Mutating a nanobody against a Thermoprotei DUF371 domain-containing protein

Starting design, a 118-residue nanobody (VHH): QVQLVEYGGGSVQAGGYLRLSCVASGSISRFLLMGWYRQAPGKERELVASIIINGTTIYADSVKGRFTISRDNAKNTVYLQMNSLKPEDTAVYYCAAIPLANLGNMYWGQGTQVTVSS

Target, a DUF371 domain-containing protein from Thermoprotei: MEHIIAKGHANIKATHPSTFEVTKENWLTPQGDCIIGISASKSPKQFSKEFKNIAKREDAVILAILLSNGAFDYIIGKGSEKLTFKDNTRMVFRKSSYISNNTVMIKANKAARDISRKLIDKLKKGRILHILLIAISV

The nanobody sits against a largely hydrophobic stretch of target strands. In CDR1, Leu32 rests on target Leu63 and Ile76, and Leu33 on target Tyr74. In CDR2, Ser50 hydrogen-bonds to that tyrosine, while Ile52, Ile53, Asn54 and Ile58 together cover target Leu63, Ile65, Phe72, Ile134 and Ile136. From CDR3, Ile98, Leu100 and Leu103 reach target Val61, Ile76 and Val138, and framework Leu47 meets target Phe72.

All structures and binding outcomes here are computed, with no measured affinities behind them. Numbering runs sequentially along each chain, without an antibody scheme. Every mutation is in the binder, and each step is compared with the template, the best design up to that point.

1. The first step is p.Phe31Ile/p.Asn54Asp. Phe31 has no steady contact with the target, and Asn54 lies against target Ile134. With the pair installed, the nanobody is predicted to be an inferior binder, and the template stays. The model cannot place the variant reliably. A carboxylate beside an isoleucine may be costly to strip of water, though the change at 31 could also contribute.

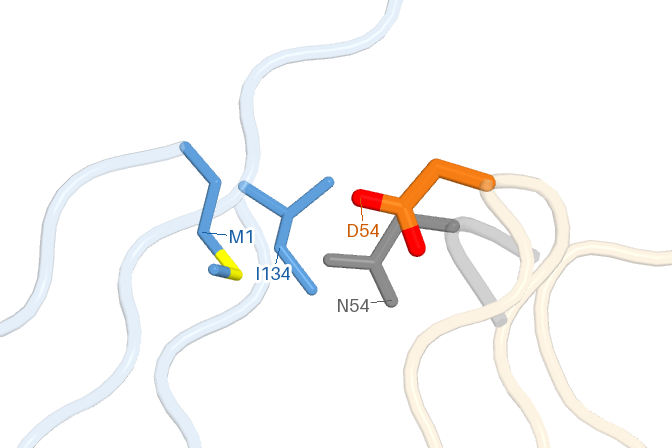
Binder p.Asn54Asp beside target Met1 and Ile134, with the old side chain gray, the new one orange and target residues blue. The close-ups each come from a single predicted structure, whose polar contacts are dashed; the text goes by what most predictions agree on, which may be fewer bonds.

2. In p.Leu33Thr/p.Ile53Leu, the outgoing residues touch target Tyr74 and Ile136, respectively. Predicted binding improves, and the variant becomes the template. Both replacements keep those partners, but the pose shifts. Framework Tyr37 gains a hydrogen bond to target Tyr74 and Ile58 reaches target Leu132, while Ile52 leaves target Ile65 and Asn54 leaves target Ile134. The reseating may explain the gain, which cannot be assigned to either mutation alone.

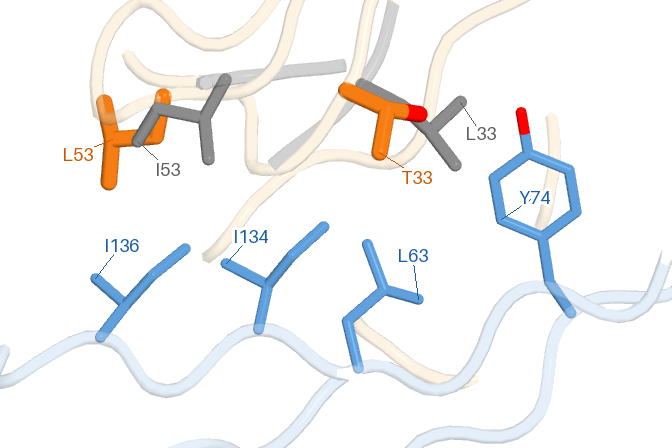
Binder p.Leu33Thr/p.Ile53Leu with target Leu63, Tyr74, Ile134 and Ile136.

3. The step p.Thr33Val/p.Leu103Trp replaces a threonine lying on target Tyr74 and a leucine lying on target Val61 and Ile76. The variant's modelled grip tightens greatly, and both mutations carry forward. Val33 adds target Leu63, Trp103 extends the old contacts to target Gly77 and Lys78, and Leu32 picks up target Val61. Trading a hydroxyl for a methyl plausibly suits the nonpolar strands, while the broad indole covers more surface than leucine. Their shares of the gain are unresolved.

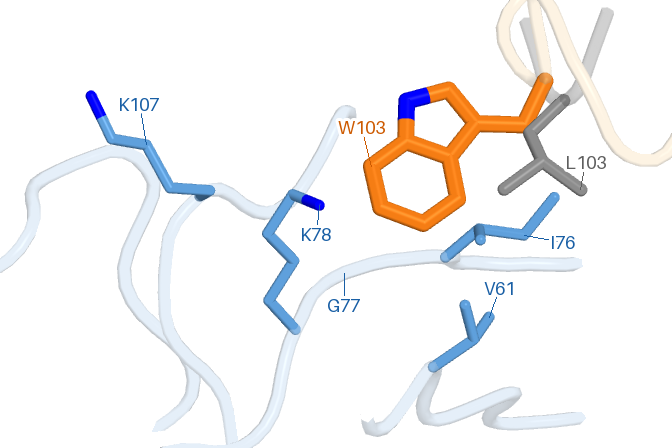
Binder p.Leu103Trp with target Val61, Ile76, Gly77, Lys78 and Lys107.

4. Next is p.Asn54His/p.Ile58Lys. Asn54 now rests on target Ile136, and Ile58 on target Ile65 and Leu132. The pair is predicted to strongly disfavor binding, so it is dropped. No dependable pose emerges. Lysine would bring a charge between two aliphatic side chains, a likely penalty, and histidine may also fit poorly.

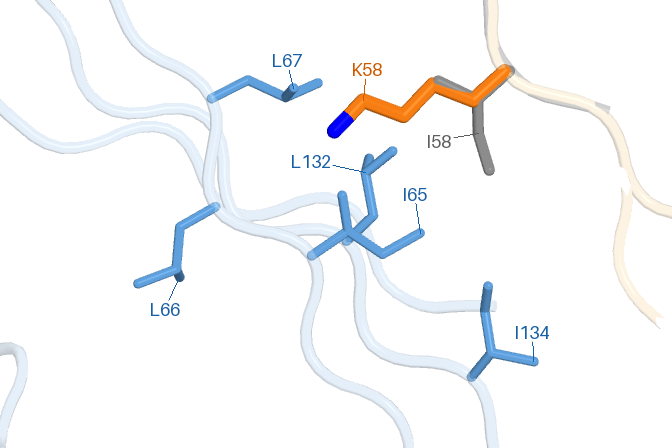
Binder p.Ile58Lys, laid onto the earlier design's pose, with target Ile65, Leu66, Leu67, Leu132 and Ile134.

5. In p.Ile28Leu/p.Gly104Asn, Ile28 has no lasting target contact, and Gly104 only grazes Asn109 in a target loop. With these mutations the nanobody is expected to be a superior binder, and it takes over as the template. Asn104 hydrogen-bonds to target Asn109, although Trp103 loses target Gly77. Leu28 still makes no steady contact, so the new amide pairing is the likelier cause, but it is not tested alone.

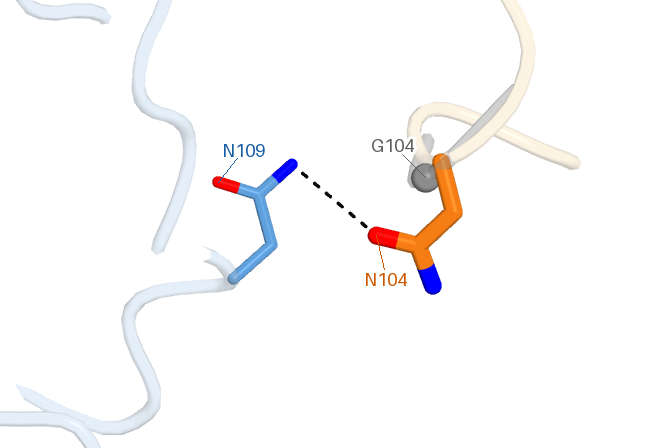
Binder p.Gly104Asn with target Asn109.

6. The step p.Leu32Tyr/p.Ile52Tyr changes the leucine on target Val61 and Ile76 and the isoleucine on target Leu63 and Ile134. Computed binding deteriorates sharply, leaving the template in place. The variant has no trustworthy placement. One or both phenol rings may be too bulky where compact aliphatic side chains already meet the strands.

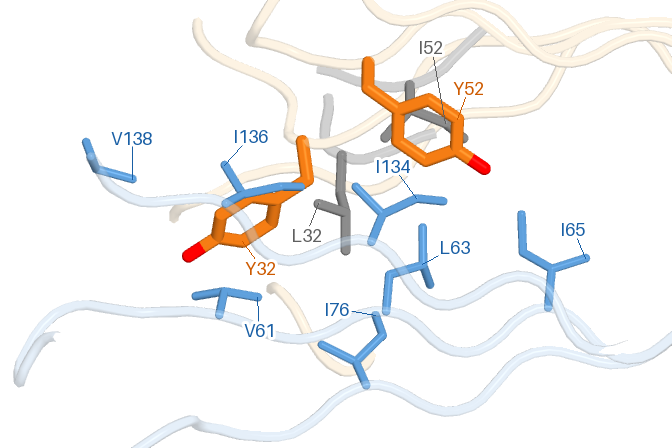
Binder p.Leu32Tyr/p.Ile52Tyr with target Val61, Leu63, Ile65, Ile76, Ile134, Ile136 and Val138.

7. With p.Ser50Tyr/p.Ile52Leu, the residues replaced are the serine hydrogen-bonded to target Tyr74 and the isoleucine on target Leu63 and Ile134. The predicted grip loosens greatly, and neither mutation is kept. The model settles on no convincing pose. Tyrosine probably overfills the serine's space, and leucine, though as large as isoleucine, branches differently.

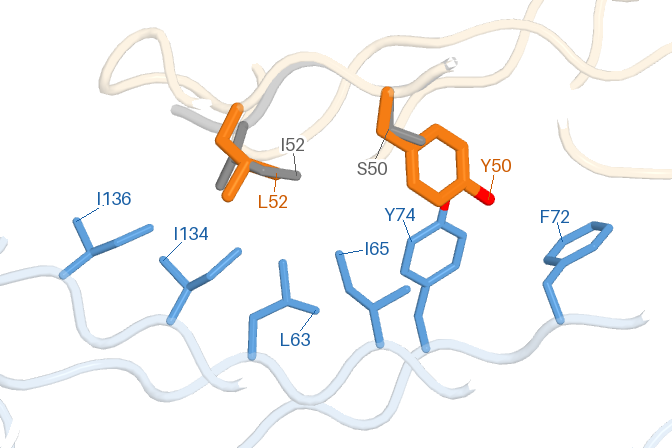
Binder p.Ser50Tyr/p.Ile52Leu, laid onto the earlier design's pose, with target Leu63, Ile65, Phe72, Tyr74, Ile134 and Ile136.

8. In p.Val33Thr/p.Thr56His, Val33 starts out against target Leu63 and Tyr74, and Thr56 against target Ile134. The combination disfavors binding in the model and is set aside. Thr33 only brushes target Tyr74, while His56 keeps target Ile134 and adds target Met1. Trp103 regains target Gly77, but Leu53 and Leu100 lose their packing and Asn104 its hydrogen bond. This agrees with step 3 in suggesting valine over threonine at 33, though histidine may share the blame.

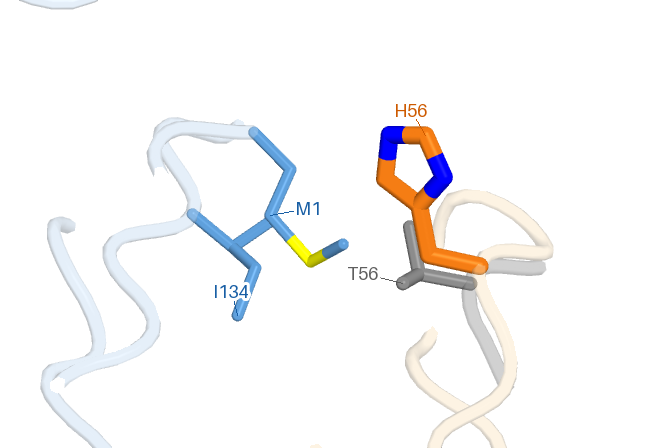
Binder p.Thr56His with target Met1 and Ile134.

9. The step p.Ser50Met/p.Asn54Met exchanges two polar residues, one bonded to target Tyr74 and one resting on target Ile136. So mutated, the nanobody is predicted to be a far inferior binder, and the template stands. Its position on the target is uncertain. Methionine cannot reproduce the serine's hydroxyl bond and needs more room, so added hydrophobicity alone seems insufficient even on this surface.

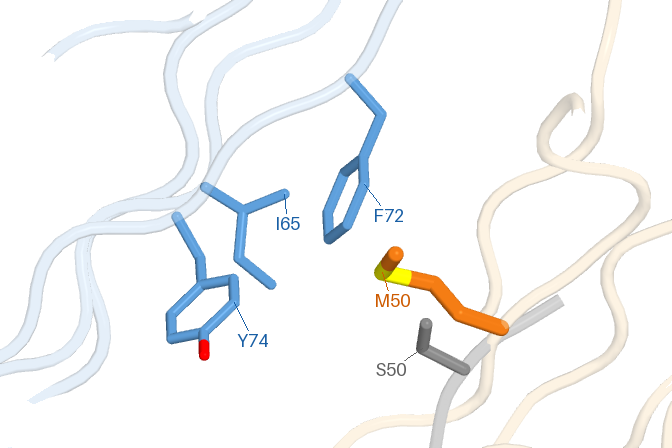
Binder p.Ser50Met with target Ile65, Phe72 and Tyr74.

10. In p.Asn54Lys/p.Leu100Asn, the old side chains touch target Ile136 and Val138, respectively. Predicted binding falls far below that of the template, which is retained. Lys54 scarcely reaches target Ile136, and Asn100 has no stable partner. Leu53 also loses target Ile136, and Trp103 gives up target Val61 and Lys78 while gaining Gly77. A charge and an amide at this nonpolar edge apparently unsettle the neighboring packing too.

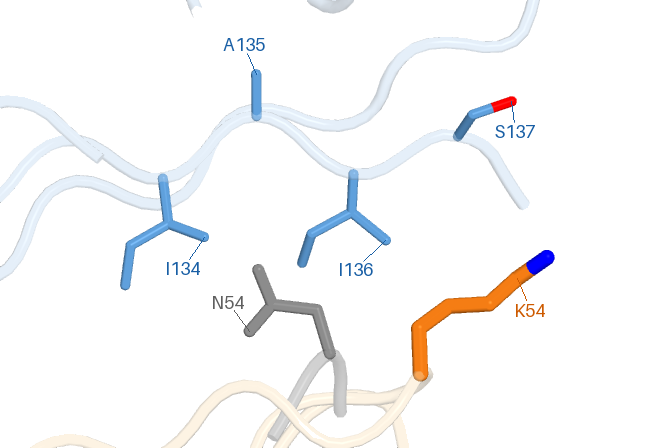
Binder p.Asn54Lys with target Ile134, Ala135, Ile136 and Ser137.

11. Next, p.Thr56Leu/p.Asn104Tyr replaces the threonine on target Ile134 and the asparagine bonded to target Asn109. The computed grip slackens markedly, and the variant is discarded. Leu56 touches target Met1 and Ile134, Tyr104 lies against target Asn109 without the hydrogen bond, and Ile58 loses target Ile65. The missing bond and packing may matter, but the contacts do not fully explain so large a drop.

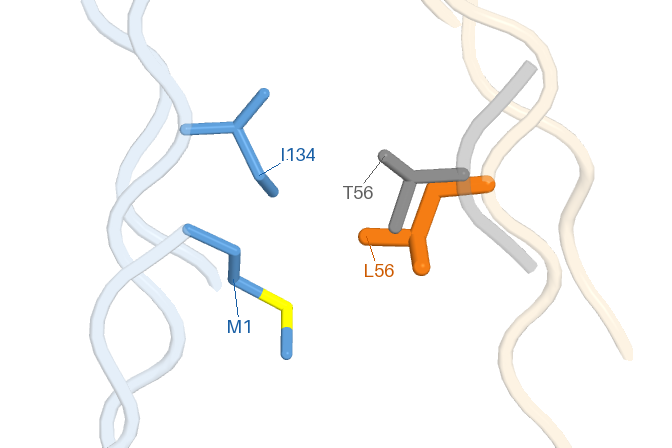
Binder p.Thr56Leu with target Met1 and Ile134.

12. In p.Leu32Val/p.Ile98Lys, both outgoing residues contact target Ile76, with Leu32 also on target Val61 and Ile98 on target Tyr74. The pair is expected to weigh heavily against binding and is not carried forward. Val32 meets target Ile136 instead, Lys98 keeps only target Ile76, and Tyr37 loses both its packing and its hydrogen bond with target Tyr74. Asn54 moves from target Ile136 to Ile134, Ile52 regains target Ile65, and framework Glu44 forms a salt bridge with target Lys118. These gains seem a poor exchange for the hold on the tyrosine.

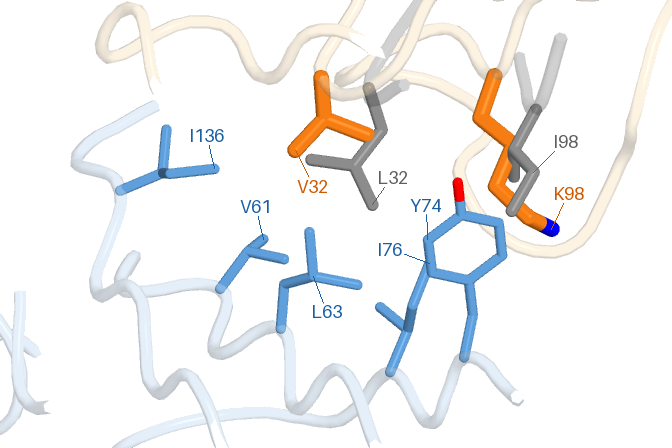
Binder p.Leu32Val/p.Ile98Lys with target Val61, Leu63, Tyr74, Ile76 and Ile136.

13. The step p.Ser50Ile/p.Leu100Phe alters the hydrogen-bond partner of target Tyr74 and the leucine on target Val138. With both installed, the nanobody is modelled as a much poorer binder, so the template holds. No reliable complex results. As in steps 7 and 9, a larger residue at 50 is a plausible cause, which leaves the effect of Phe100 unknown.

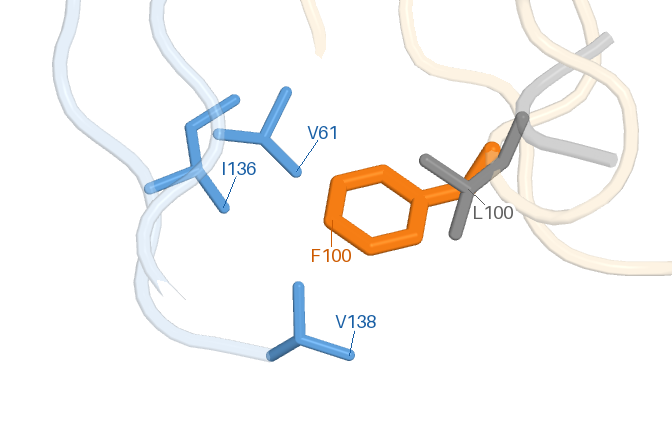
Binder p.Leu100Phe with target Val61, Ile136 and Val138.

14. In p.Ile52Glu/p.Asn104Gln, Ile52 begins on target Leu63 and Ile134, and Asn104 is bonded to target Asn109. Binding is predicted to deteriorate steeply, and the pair is rejected. The model gives no credible placement. Glutamate would bury a charge among aliphatic residues, probably a greater disturbance than lengthening the amide at 104 by one carbon.

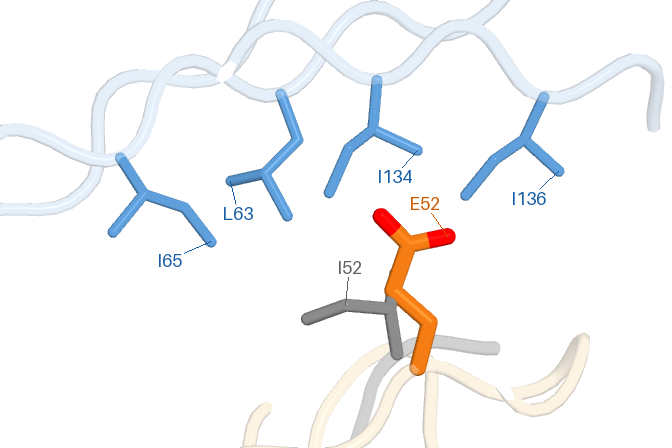
Binder p.Ile52Glu, laid onto the earlier design's pose, with target Leu63, Ile65, Ile134 and Ile136.

15. The step p.Val33Asp/p.Ile98Pro changes two neighbors of target Tyr74, with Val33 also touching target Leu63 and Ile98 target Ile76. The expected grip becomes far looser, and the template is unchanged. The pose is unresolved. Aspartate puts a charge against nonpolar surface, and proline may distort CDR3, so either could be responsible.

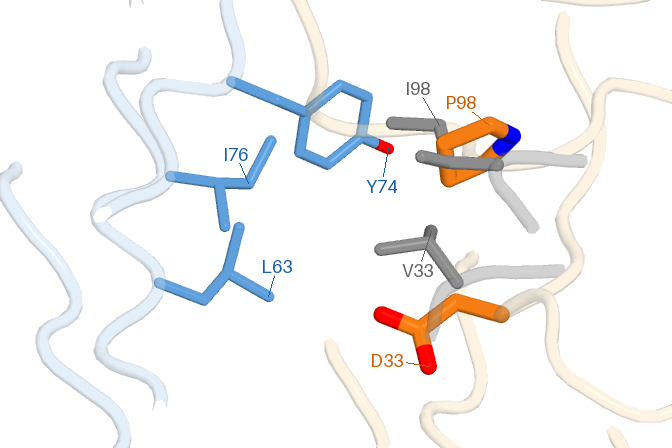
Binder p.Val33Asp/p.Ile98Pro, laid onto the earlier design's pose, with target Leu63, Tyr74 and Ile76.

16. In p.Ser50Gly/p.Ile52Val, the serine bonded to target Tyr74 and the isoleucine on target Leu63 and Ile134 both shrink. The pair strongly disfavors predicted binding and is left behind. Val52 keeps both partners and adds target Ile136, but Gly50 makes no steady contact. Val33 loses target Leu63 and Tyr74, and the Tyr37 hydrogen bond disappears. Since larger replacements also fare badly, position 50 appears to need serine's hydroxyl as well as its small size.

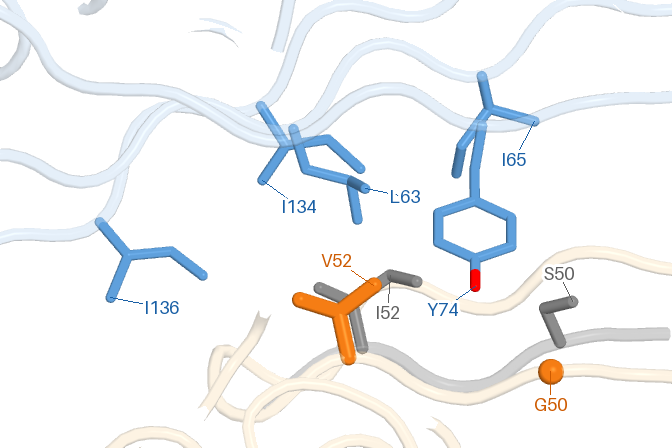
Binder p.Ser50Gly/p.Ile52Val with target Leu63, Ile65, Tyr74, Ile134 and Ile136.

17. The step p.Leu53Ala/p.Asn54Asp replaces two residues resting on target Ile136. With these in place, the nanobody is predicted to bind far less well, and the template remains. Ala53 hardly reaches target Ile136, Asp54 only skims target Ile134 and Ile136, and Asn104 loses its hydrogen bond. A shortened side chain next to a new charge probably leaves this strand poorly covered.

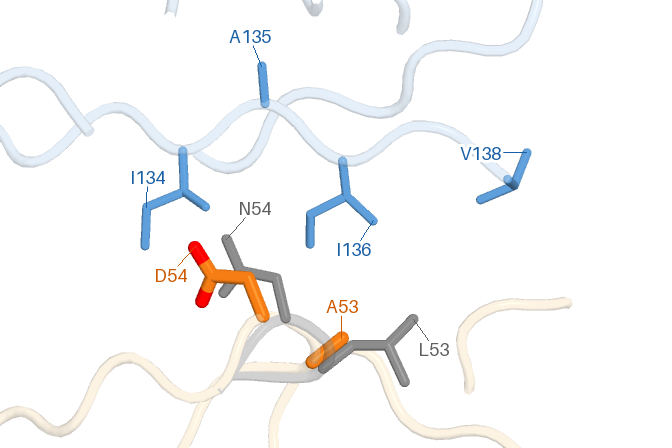
Binder p.Leu53Ala/p.Asn54Asp with target Ile134, Ala135, Ile136 and Val138.

The best design overall comes from step 5 and carries p.Ile28Leu/p.Leu33Val/p.Ile53Leu/p.Leu103Trp/p.Gly104Asn. It is predicted to bind far better than the starting design, and its interface is modelled with confidence.

Final design: QVQLVEYGGGSVQAGGYLRLSCVASGSLSRFLVMGWYRQAPGKERELVASIILNGTTIYADSVKGRFTISRDNAKNTVYLQMNSLKPEDTAVYYCAAIPLANWNNMYWGQGTQVTVSS

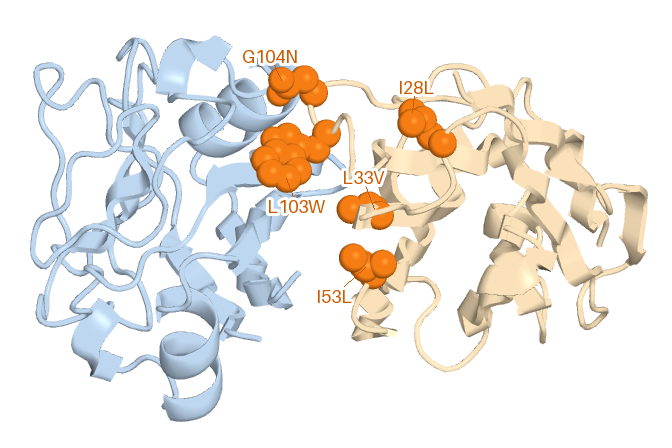
The final complex, with the target pale blue, the binder pale orange and side chains that differ from the start as orange spheres.

The predictions favor close-fitting hydrophobic cover of the target's strands, held by a few hydrogen bonds. Target Tyr74 is central: binder Ser50 and Tyr37 bond to it, while Val33, Ile98 and Met106 pack around it. The favored aliphatic residues are Leu32 on target Val61 and Ile76, Ile52 on target Leu63 and Ile134, Leu53 on target Ile136, Ile58 on target Ile65 and Leu132, and Leu100 on target Val138. Binder Trp103 supplies a broad ring over target Val61, Ile76 and Lys78, and Asn104 a short amide for target Asn109. Framework Tyr37, Leu47 and Trp108 surround target Phe72.

Because mutations come in pairs, each preference is an inference. The predictions favor keeping the small, neutral Asn54 and Thr56, and argue against charges at binder positions 33, 52, 54, 58 and 98, tyrosines at 32 and 52 together, and trading the hydrogen bonds at 50 or 104 for hydrophobic bulk.